# Tuning an antibody Fv against an IS408-type helix-turn-helix protein

An arginine, able both to pair with an acid and to lean its long stem against other side chains, marks this site on an HTH IS408-type domain-containing protein from Bacillota. Every structure and binding verdict here came from computation, not experiment.

Target: MTKYREILRLHSLGFTQRNIMQSCGVAQKTVVRVLRRANELTITWPLDETITDAVLEGMMFPKADKDISTKRKPDFVYIHKELLKK

Starting Fv: VH: QVQLKESGPDLVQPSQTLSLTCTVSGFSHTKYLDHWVRQPPGKGLEWVGTLFLQDFTVYNSALKSRLSISRDTSKNQVFLKLSSLETEDTAMYYCTRSEVHYGDVRGLEYWGQGTSVTVSS VL: DIQMTQTTSSLSASLGDRVTFSCRASQDISDDLNWYQQKPDGTVKLLIFYASKLHSGVPSRFSGSGSGTDYSLTIANLEQEDFATYFCQQIFSVLLTFGSGTKLEIK

Predicted structure:
């Protein structure tokens, strides 16, 4: 499982993408992809402890099938709003 | 014009604590890292430590146990405290600042003129 | 810690010369290599970042090159103001390290 929380935490401290990739053991393109996606969803550190790496993966990179109706897609607007609540 | 200026005592005794202040003016970027760098007489530059965002710090391993770097953003000041001084801590001390650009830091972009500190009995 | 080696402690050159400074890292630093100039009065300026990019206001006679572990700074057509000490620095690690410096002196 990608260390989404740690990527976001280190970025919030001002660490470079290279510092983050070394610390989290991921490719630079993964760090860029995660940070870009988090910015699109306004996901910022700090995060409540219930927002696990698994939750973040589902929010940022959903496994949506384009043939599946919208009724089967996660409500990313709702999930996003819950993350913004303090 | 961005200006960094170090201030503090020029002569201190062994075992005392060095306290330096870096005063920053003319800086408009909202995200930045602050660094301290020192240079013993006749020697090269040595990184002392970095103050990251949210006051997170990373220190030179050799100095970590004696070192504290902090800031007061309301006064635009950065501080260095180095305890249990030794004569080997004699050096020119510089404060420096880096801009942070979306997880990108180019280097030590802004430098003070330096302040000379002598540790001698 | 990543060690930065500048084997040459001093170089002598004349106005108008071309000089090259060398810097070696103890591991691959992926072009996260900076060059700084320290004038005799102690003032320090960033010259080159990311191995080859000129910092704002730096004359085009300065250039950086290299990759992996081996990096170089070149000054073409030396001017009086270029006689100074040059330090390389890696920013690949959060633990920053400088080379020992190479002093450029008038021949």

Numbering runs sequentially along each chain, and binder residues are labelled heavy or light. That arginine, target R18, began salt-bridged to light D32. Heavy CDR-H2 covered target S12 to F15, CDR-H3 reached target T16, Q17, L35 and R36, and light CDR-L3 met target F15, R18, N19 and Q22. Each variant was built on and compared with the current lead, initially the starting Fv.

## CDR-H3 and the edge of CDR-L3

Heavy D104E lengthened an aspartate that had no steady contact with the target. Predicted affinity increased, making this the current lead. The glutamate just grazed target Q17. Its extra methylene may have supplied useful reach, though so faint a contact explains little.

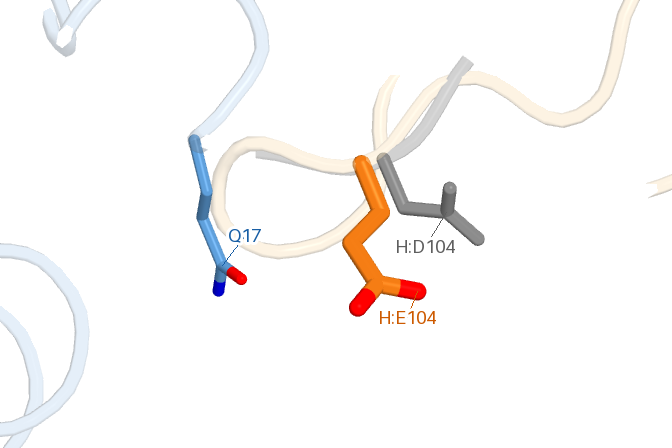
Heavy D104E near target Q17, with the old side chain in gray, the new one in orange and the target in blue. The close-ups each come from a single predicted structure, whose polar contacts are dashed; the discussion ignores those that don't recur across predictions.

Heavy Y102F + light V94A altered a tyrosine whose backbone hydrogen-bonded to target Q17 and a valine lying against target F15 and N19. The pair was predicted to improve binding and was kept. Heavy F102 retained the bond and rested on target L35 and N39, while light A94 touched only F15, now also met by heavy V58. Nonpolar surfaces may have fitted together better, but neither edit was tested alone.

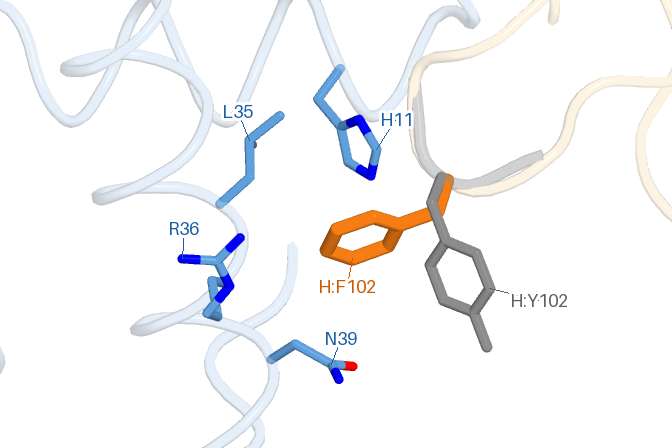
Heavy Y102F with target H11, L35, R36 and N39.

## CDR-H2 and the loops around it

In heavy L53N + light F92L, the original leucine covered target L13 and G14 and bonded to L13 backbone to backbone. The phenylalanine lay on target R18 and Q22, its backbone bonding to N19 and Q22. Predicted affinity decreased sharply, and the pair was dropped. No reliable pose emerged, so a cost from placing polar asparagine against target L13 is only a guess.

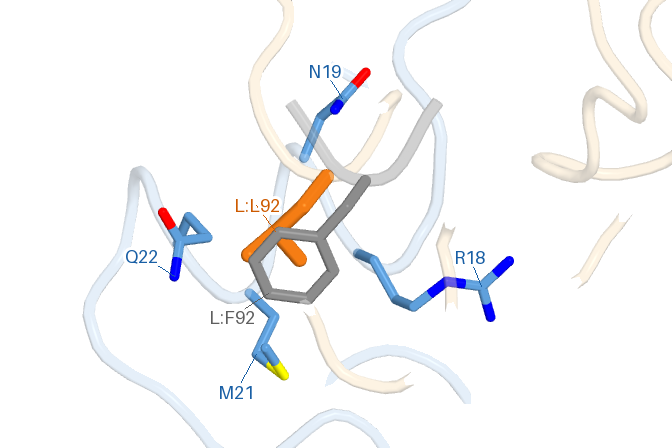
Light F92L with target R18, N19, M21 and Q22.

Heavy Q54R + E104R replaced a glutamine that hydrogen-bonded to target S12, including its backbone, and touched L13, along with the glutamate grazing target Q17. Predicted affinity was essentially unchanged, so the current lead stayed. Heavy R54 kept L13 contact but lost the bond to the S12 backbone. Heavy R104 bonded to and lay against target Q17, and heavy F102 reached target R36. Gains and losses may have cancelled.

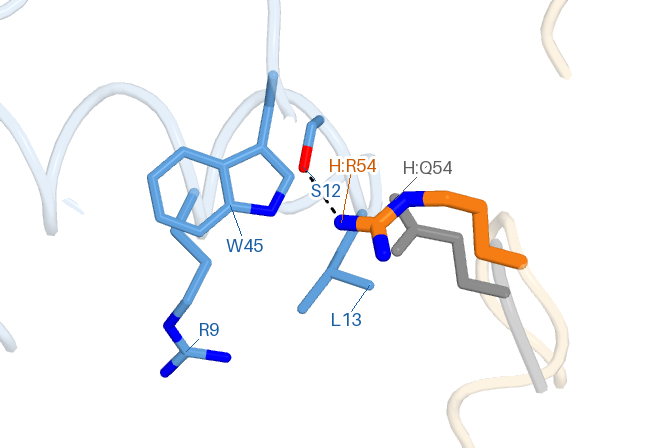
Heavy Q54R with target R9, S12, L13 and W45.

Heavy L53T + F56V shrank the leucine over target L13 and G14 and the ring over target L13 and F15. This was expected to hurt badly and was discarded. The complex could not be modelled with confidence. Two short, beta-branched side chains plausibly left this hydrophobic patch poorly covered.

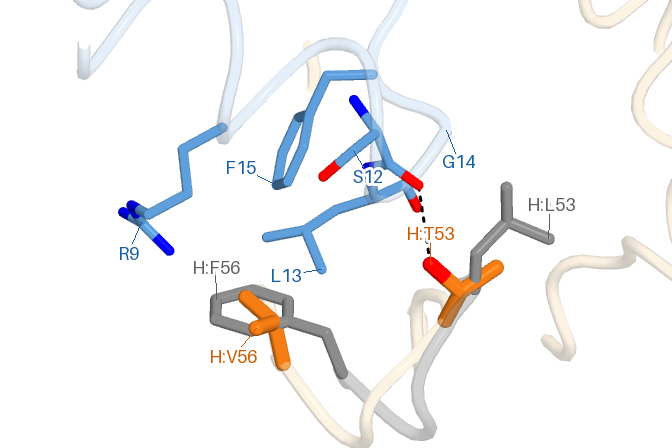
Heavy L53T + F56V with target R9, S12, L13, G14 and F15.

## Around target R18 and Q22

Light S30F put a ring in place of a serine whose backbone hydrogen-bonded to target R18. Predicted binding hardly moved, and the serine stayed. The ring found target M21 and light I91 gained a backbone bond to target N19. However, the R18 bond disappeared, as did light F92's bond to target Q22 and heavy V58's contact with target F15. It looked like an even trade.

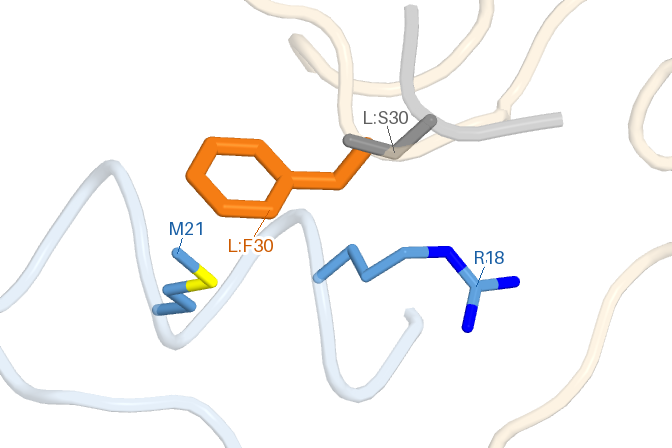
Light S30F with target R18 and M21.

Heavy F102N + light F92S exchanged the rings resting on target L35 and N39 and on target R18 and Q22 for small polar groups. The combination was predicted to impair binding and was set aside. Heavy N102 merely brushed target H11. Light S92 bonded to target N19 and Q22 without the former packing, and light S30 lost its bond to target R18. Hydrogen bonds apparently could not replace the nonpolar contact.

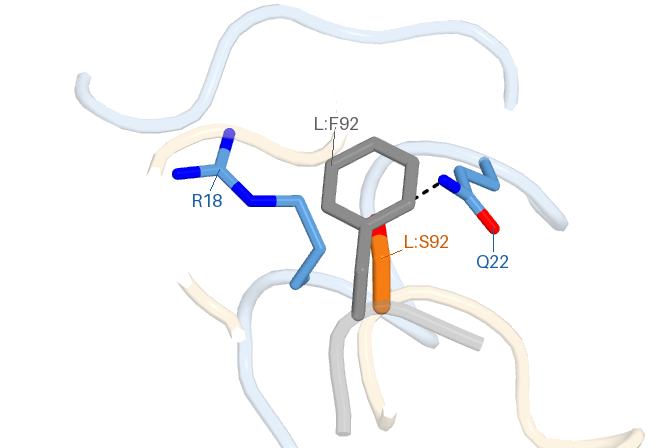
Light F92S with target R18 and Q22.

## The rims of the target F15 patch

Heavy F56H swapped the ring lying on target L13 and F15 for a smaller, more polar one. Predicted affinity increased, and this variant became the current lead. Histidine touched the same two residues, so the contacts do not explain the gain. Perhaps it kept a flat packing face while suiting nearby water better.

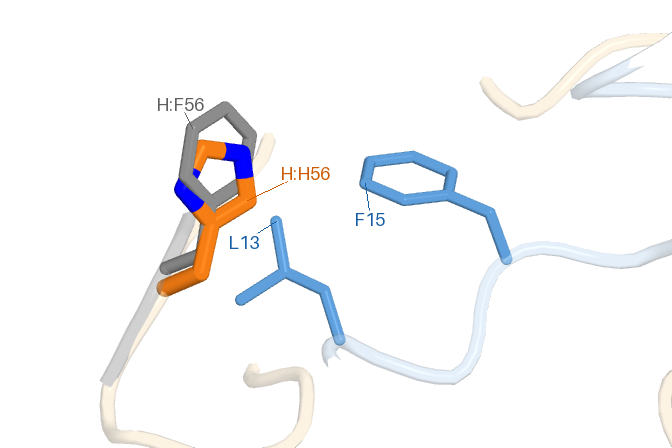
Heavy F56H with target L13 and F15.

Heavy H56R + light S93T changed that histidine and a serine that only skimmed target N19 and Q22. The edits were expected to hurt and were not kept. Heavy R56 still covered target L13 and F15 but brought positive charge close to target R9, suggesting repulsion. Light T93 remained peripheral, while light F92 lost its backbone bond to target N19.

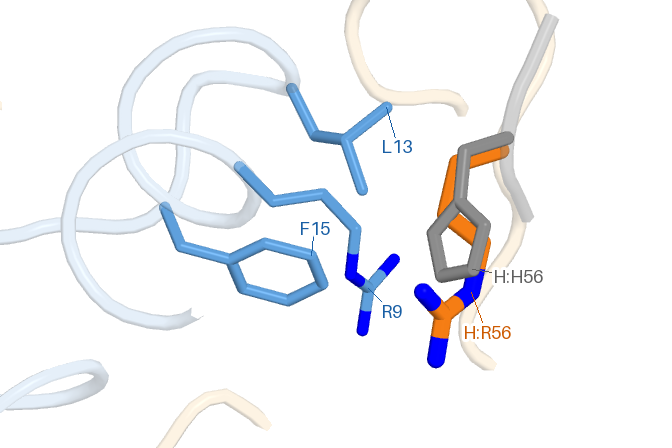
Heavy H56R with target R9, L13 and F15.

## Side chains along target Q17 to Q22

Light S30F + S93Y enlarged two serines, the first backbone-bonded to target R18, the second skimming target N19 and Q22. Predicted affinity decreased steeply, leaving the current lead in place. Light F30 kept the bond and light Y93 lay against target Q22, so the contacts show no obvious fault. Since light S30F alone had been neutral in an earlier background, suspicion falls on the tyrosine or the combination.

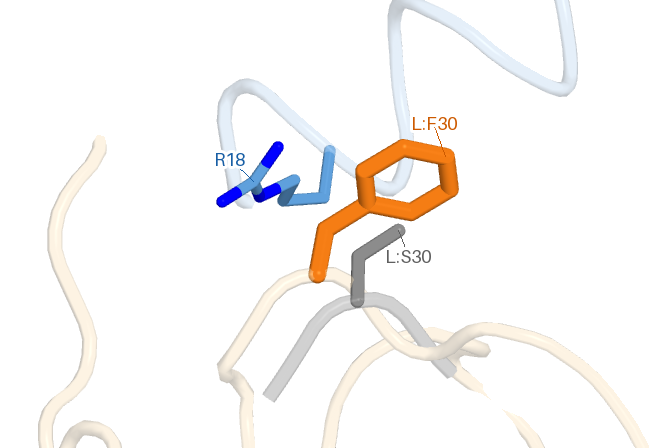
Light S30F beside target R18.

Heavy E104A cut back the glutamate that grazed target Q17. The edit was predicted to impair binding, so glutamate remained. Alanine made no lasting contact. With aspartate also falling short and arginine tolerated in a paired variant, length seemed more important here than charge.

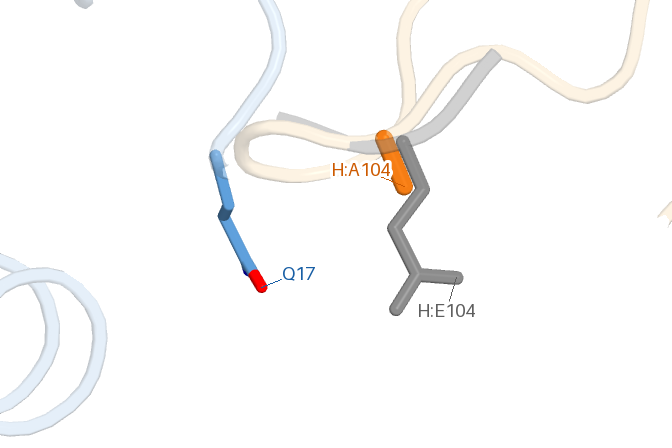
Heavy E104A near target Q17.

## Backbone contacts across both chains

Heavy Q54R + light I91G replaced the glutamine on target S12 and L13 and an isoleucine that scarcely met target N19. Together they were expected to help, and both entered the current lead. Heavy R54 kept both kinds of bond to target S12 and added packing there. Light G91 bonded through its backbone to target N19, perhaps helped by glycine's flexibility. The credit cannot be divided, but the gain survived losing light D32's salt bridge to target R18 and light F92's bond to target Q22.

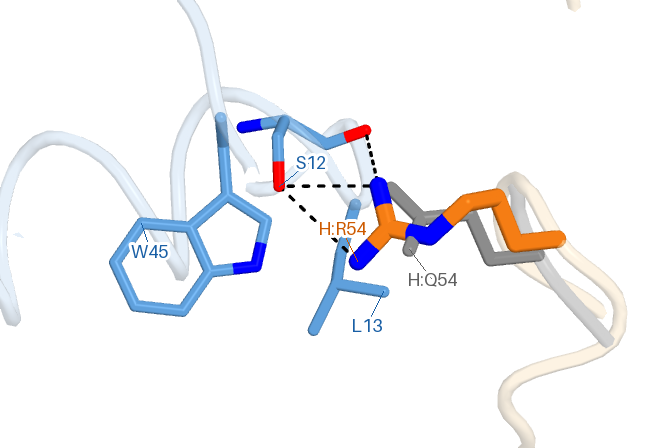
Heavy Q54R with target S12, L13 and W45.

Heavy G103Q + light I29V changed a glycine bonded backbone to backbone with target Q17 and an isoleucine at the fringe of target R18. A large decrease in predicted affinity ruled the pair out. Heavy Q103 lost the bond and only brushed target Q17 and V32, while light V29 had no steady contact. Heavy F102 shifted from target R36 toward H11, and heavy V105 left target T16. The added side chain probably disturbed CDR-H3's close approach.

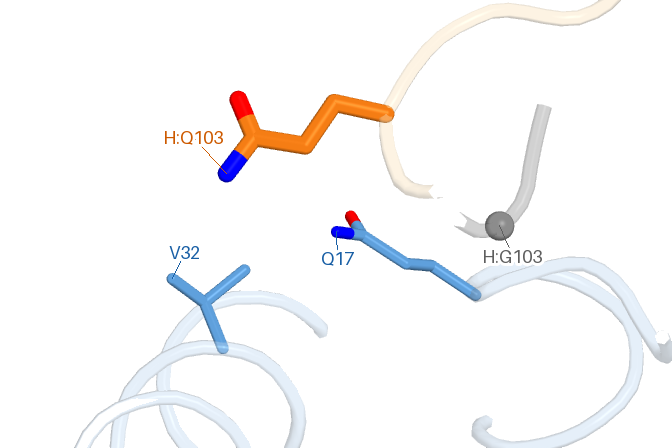
Heavy G103Q with target Q17 and V32, the old binder overlaid on the new pose.

## Packing on target F15 and R18

Light D32S + A94L altered the aspartate resting on target R18 and the alanine on target F15. The pair was predicted to impair binding severely and was rejected. Light S32 hydrogen-bonded to R18, and light L94 touched target F15 and N19. Meanwhile, heavy V58 lost F15 and light G91 lost its N19 bond. Leucine may have crowded this junction, and removing an acid near R18 may also have mattered.

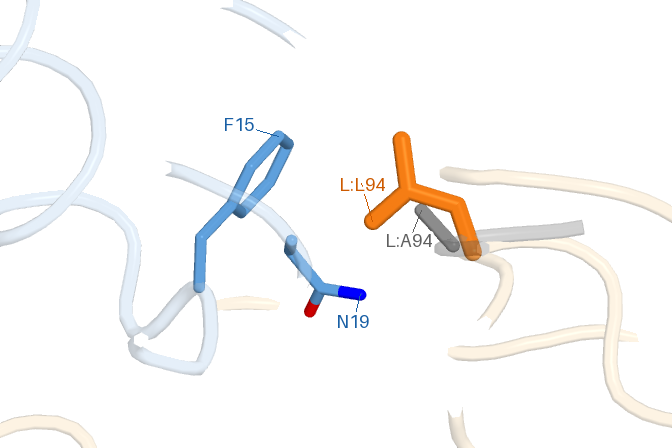
Light A94L with target F15 and N19.

Heavy F52L + light S30W changed a ring spanning target L13, G14 and F15 and the serine backbone-bonded to target R18. Predicted affinity decreased, so neither was retained. Light W30 kept the bond and reached target M21, and light Y50 met R18. However, heavy L52 touched only F15, and heavy R54 came off L13. Thinner coverage of that patch was the likelier cause.

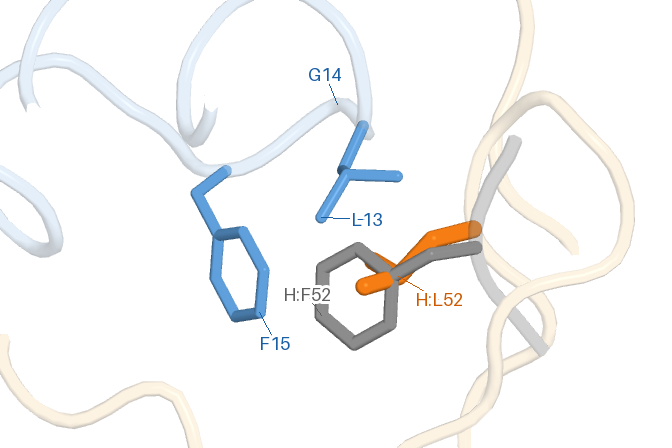
Heavy F52L with target L13, G14 and F15.

Heavy V105I + light F92I modified the valine on target T16 and the ring on target R18, M21 and Q22, whose backbone bonded to N19. These edits were predicted to improve binding and became part of the current lead. Heavy I105 stayed on T16, light I92 kept everything except Q22, and light Y50 settled against R18. Either isoleucine may have given a snugger fit, and a ring was evidently unnecessary at light 92.

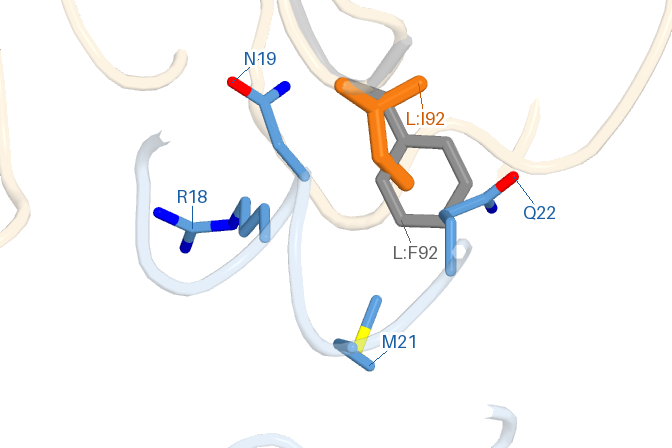
Light F92I with target R18, N19, M21 and Q22.

## The flanks of the site

Heavy R54N + light Y50H shortened the arginine on target S12 and L13 and the tyrosine on target R18. They were expected to hurt greatly and were not adopted. No trustworthy pose was obtained. Asparagine may have been too short to reach S12 as glutamine and arginine had, but the histidine could equally have been responsible.

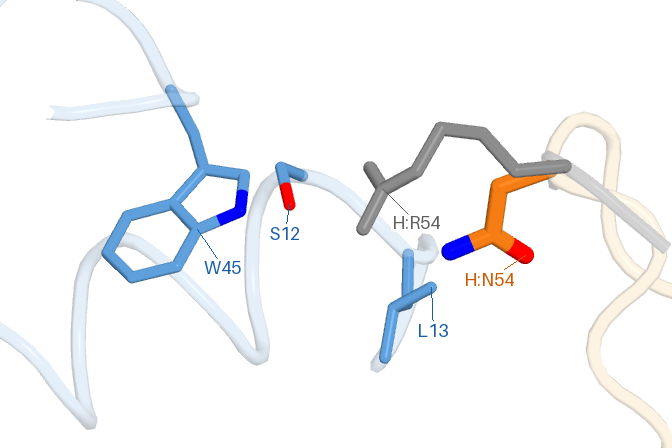
Heavy R54N with target S12, L13 and W45, the variant overlaid on the earlier design's pose.

Heavy F102Y + E104D restored two starting residues. The phenylalanine had rested on target L35 and R36 with a backbone bond to Q17, and the glutamate had by then settled against Q17. Predicted affinity decreased, and the current lead stood. Heavy Y102 only grazed Q17, heavy D104 skimmed target T16 to R18, and heavy L33 lost target G14. The added hydroxyl, the shorter acid or both apparently loosened CDR-H3.

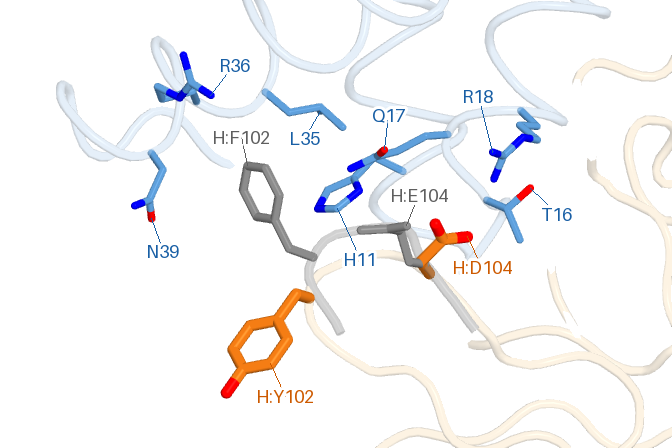
Heavy F102Y + E104D with target H11, T16, Q17, R18, L35, R36 and N39.

## What the predictions favor at this site

The best design carried heavy Q54R + F56H + Y102F + D104E + V105I and light I91G + F92I + V94A. Its interface was modelled confidently, with predicted affinity far above the start.

Final Fv: VH: QVQLKESGPDLVQPSQTLSLTCTVSGFSHTKYLDHWVRQPPGKGLEWVGTLFLRDHTVYNSALKSRLSISRDTSKNQVFLKLSSLETEDTAMYYCTRSEVHFGEIRGLEYWGQGTSVTVSS VL: DIQMTQTTSSLSASLGDRVTFSCRASQDISDDLNWYQQKPDGTVKLLIFYASKLHSGVPSRFSGSGSGTDYSLTIANLEQEDFATYFCQQGISALLTFGSGTKLEIK

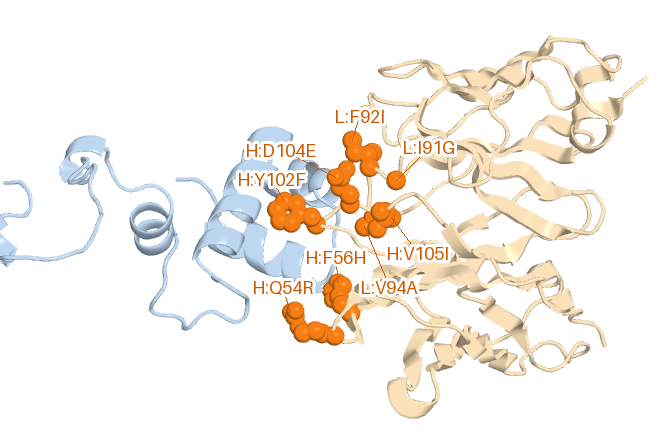
The final complex, with the target in pale blue, the binder in pale orange and side chains that differ from the start as orange spheres.

The predictions favored covering target L13 to F15 with heavy F52, L53 and H56, with a long hydrogen-bonding side chain at heavy 54 for target S12. Along target T16 and Q17, they favored isoleucine at heavy 105, glutamate's reach at 104 and glycine at 103, with heavy F102 extending to target L35 and R36. Target R18 was best surrounded by light D32, Y50 and I92, without needing a salt bridge. Light G91 and I92 offered backbone bonds to target N19, and small residues suited light 93 and 94.

Most of these preferences came from paired edits and remain inferences. They argued against shrinking the hydrophobic cover, placing positive charge near target R9, trading nonpolar contact for small polar groups, and adding bulk where the backbones approach closely.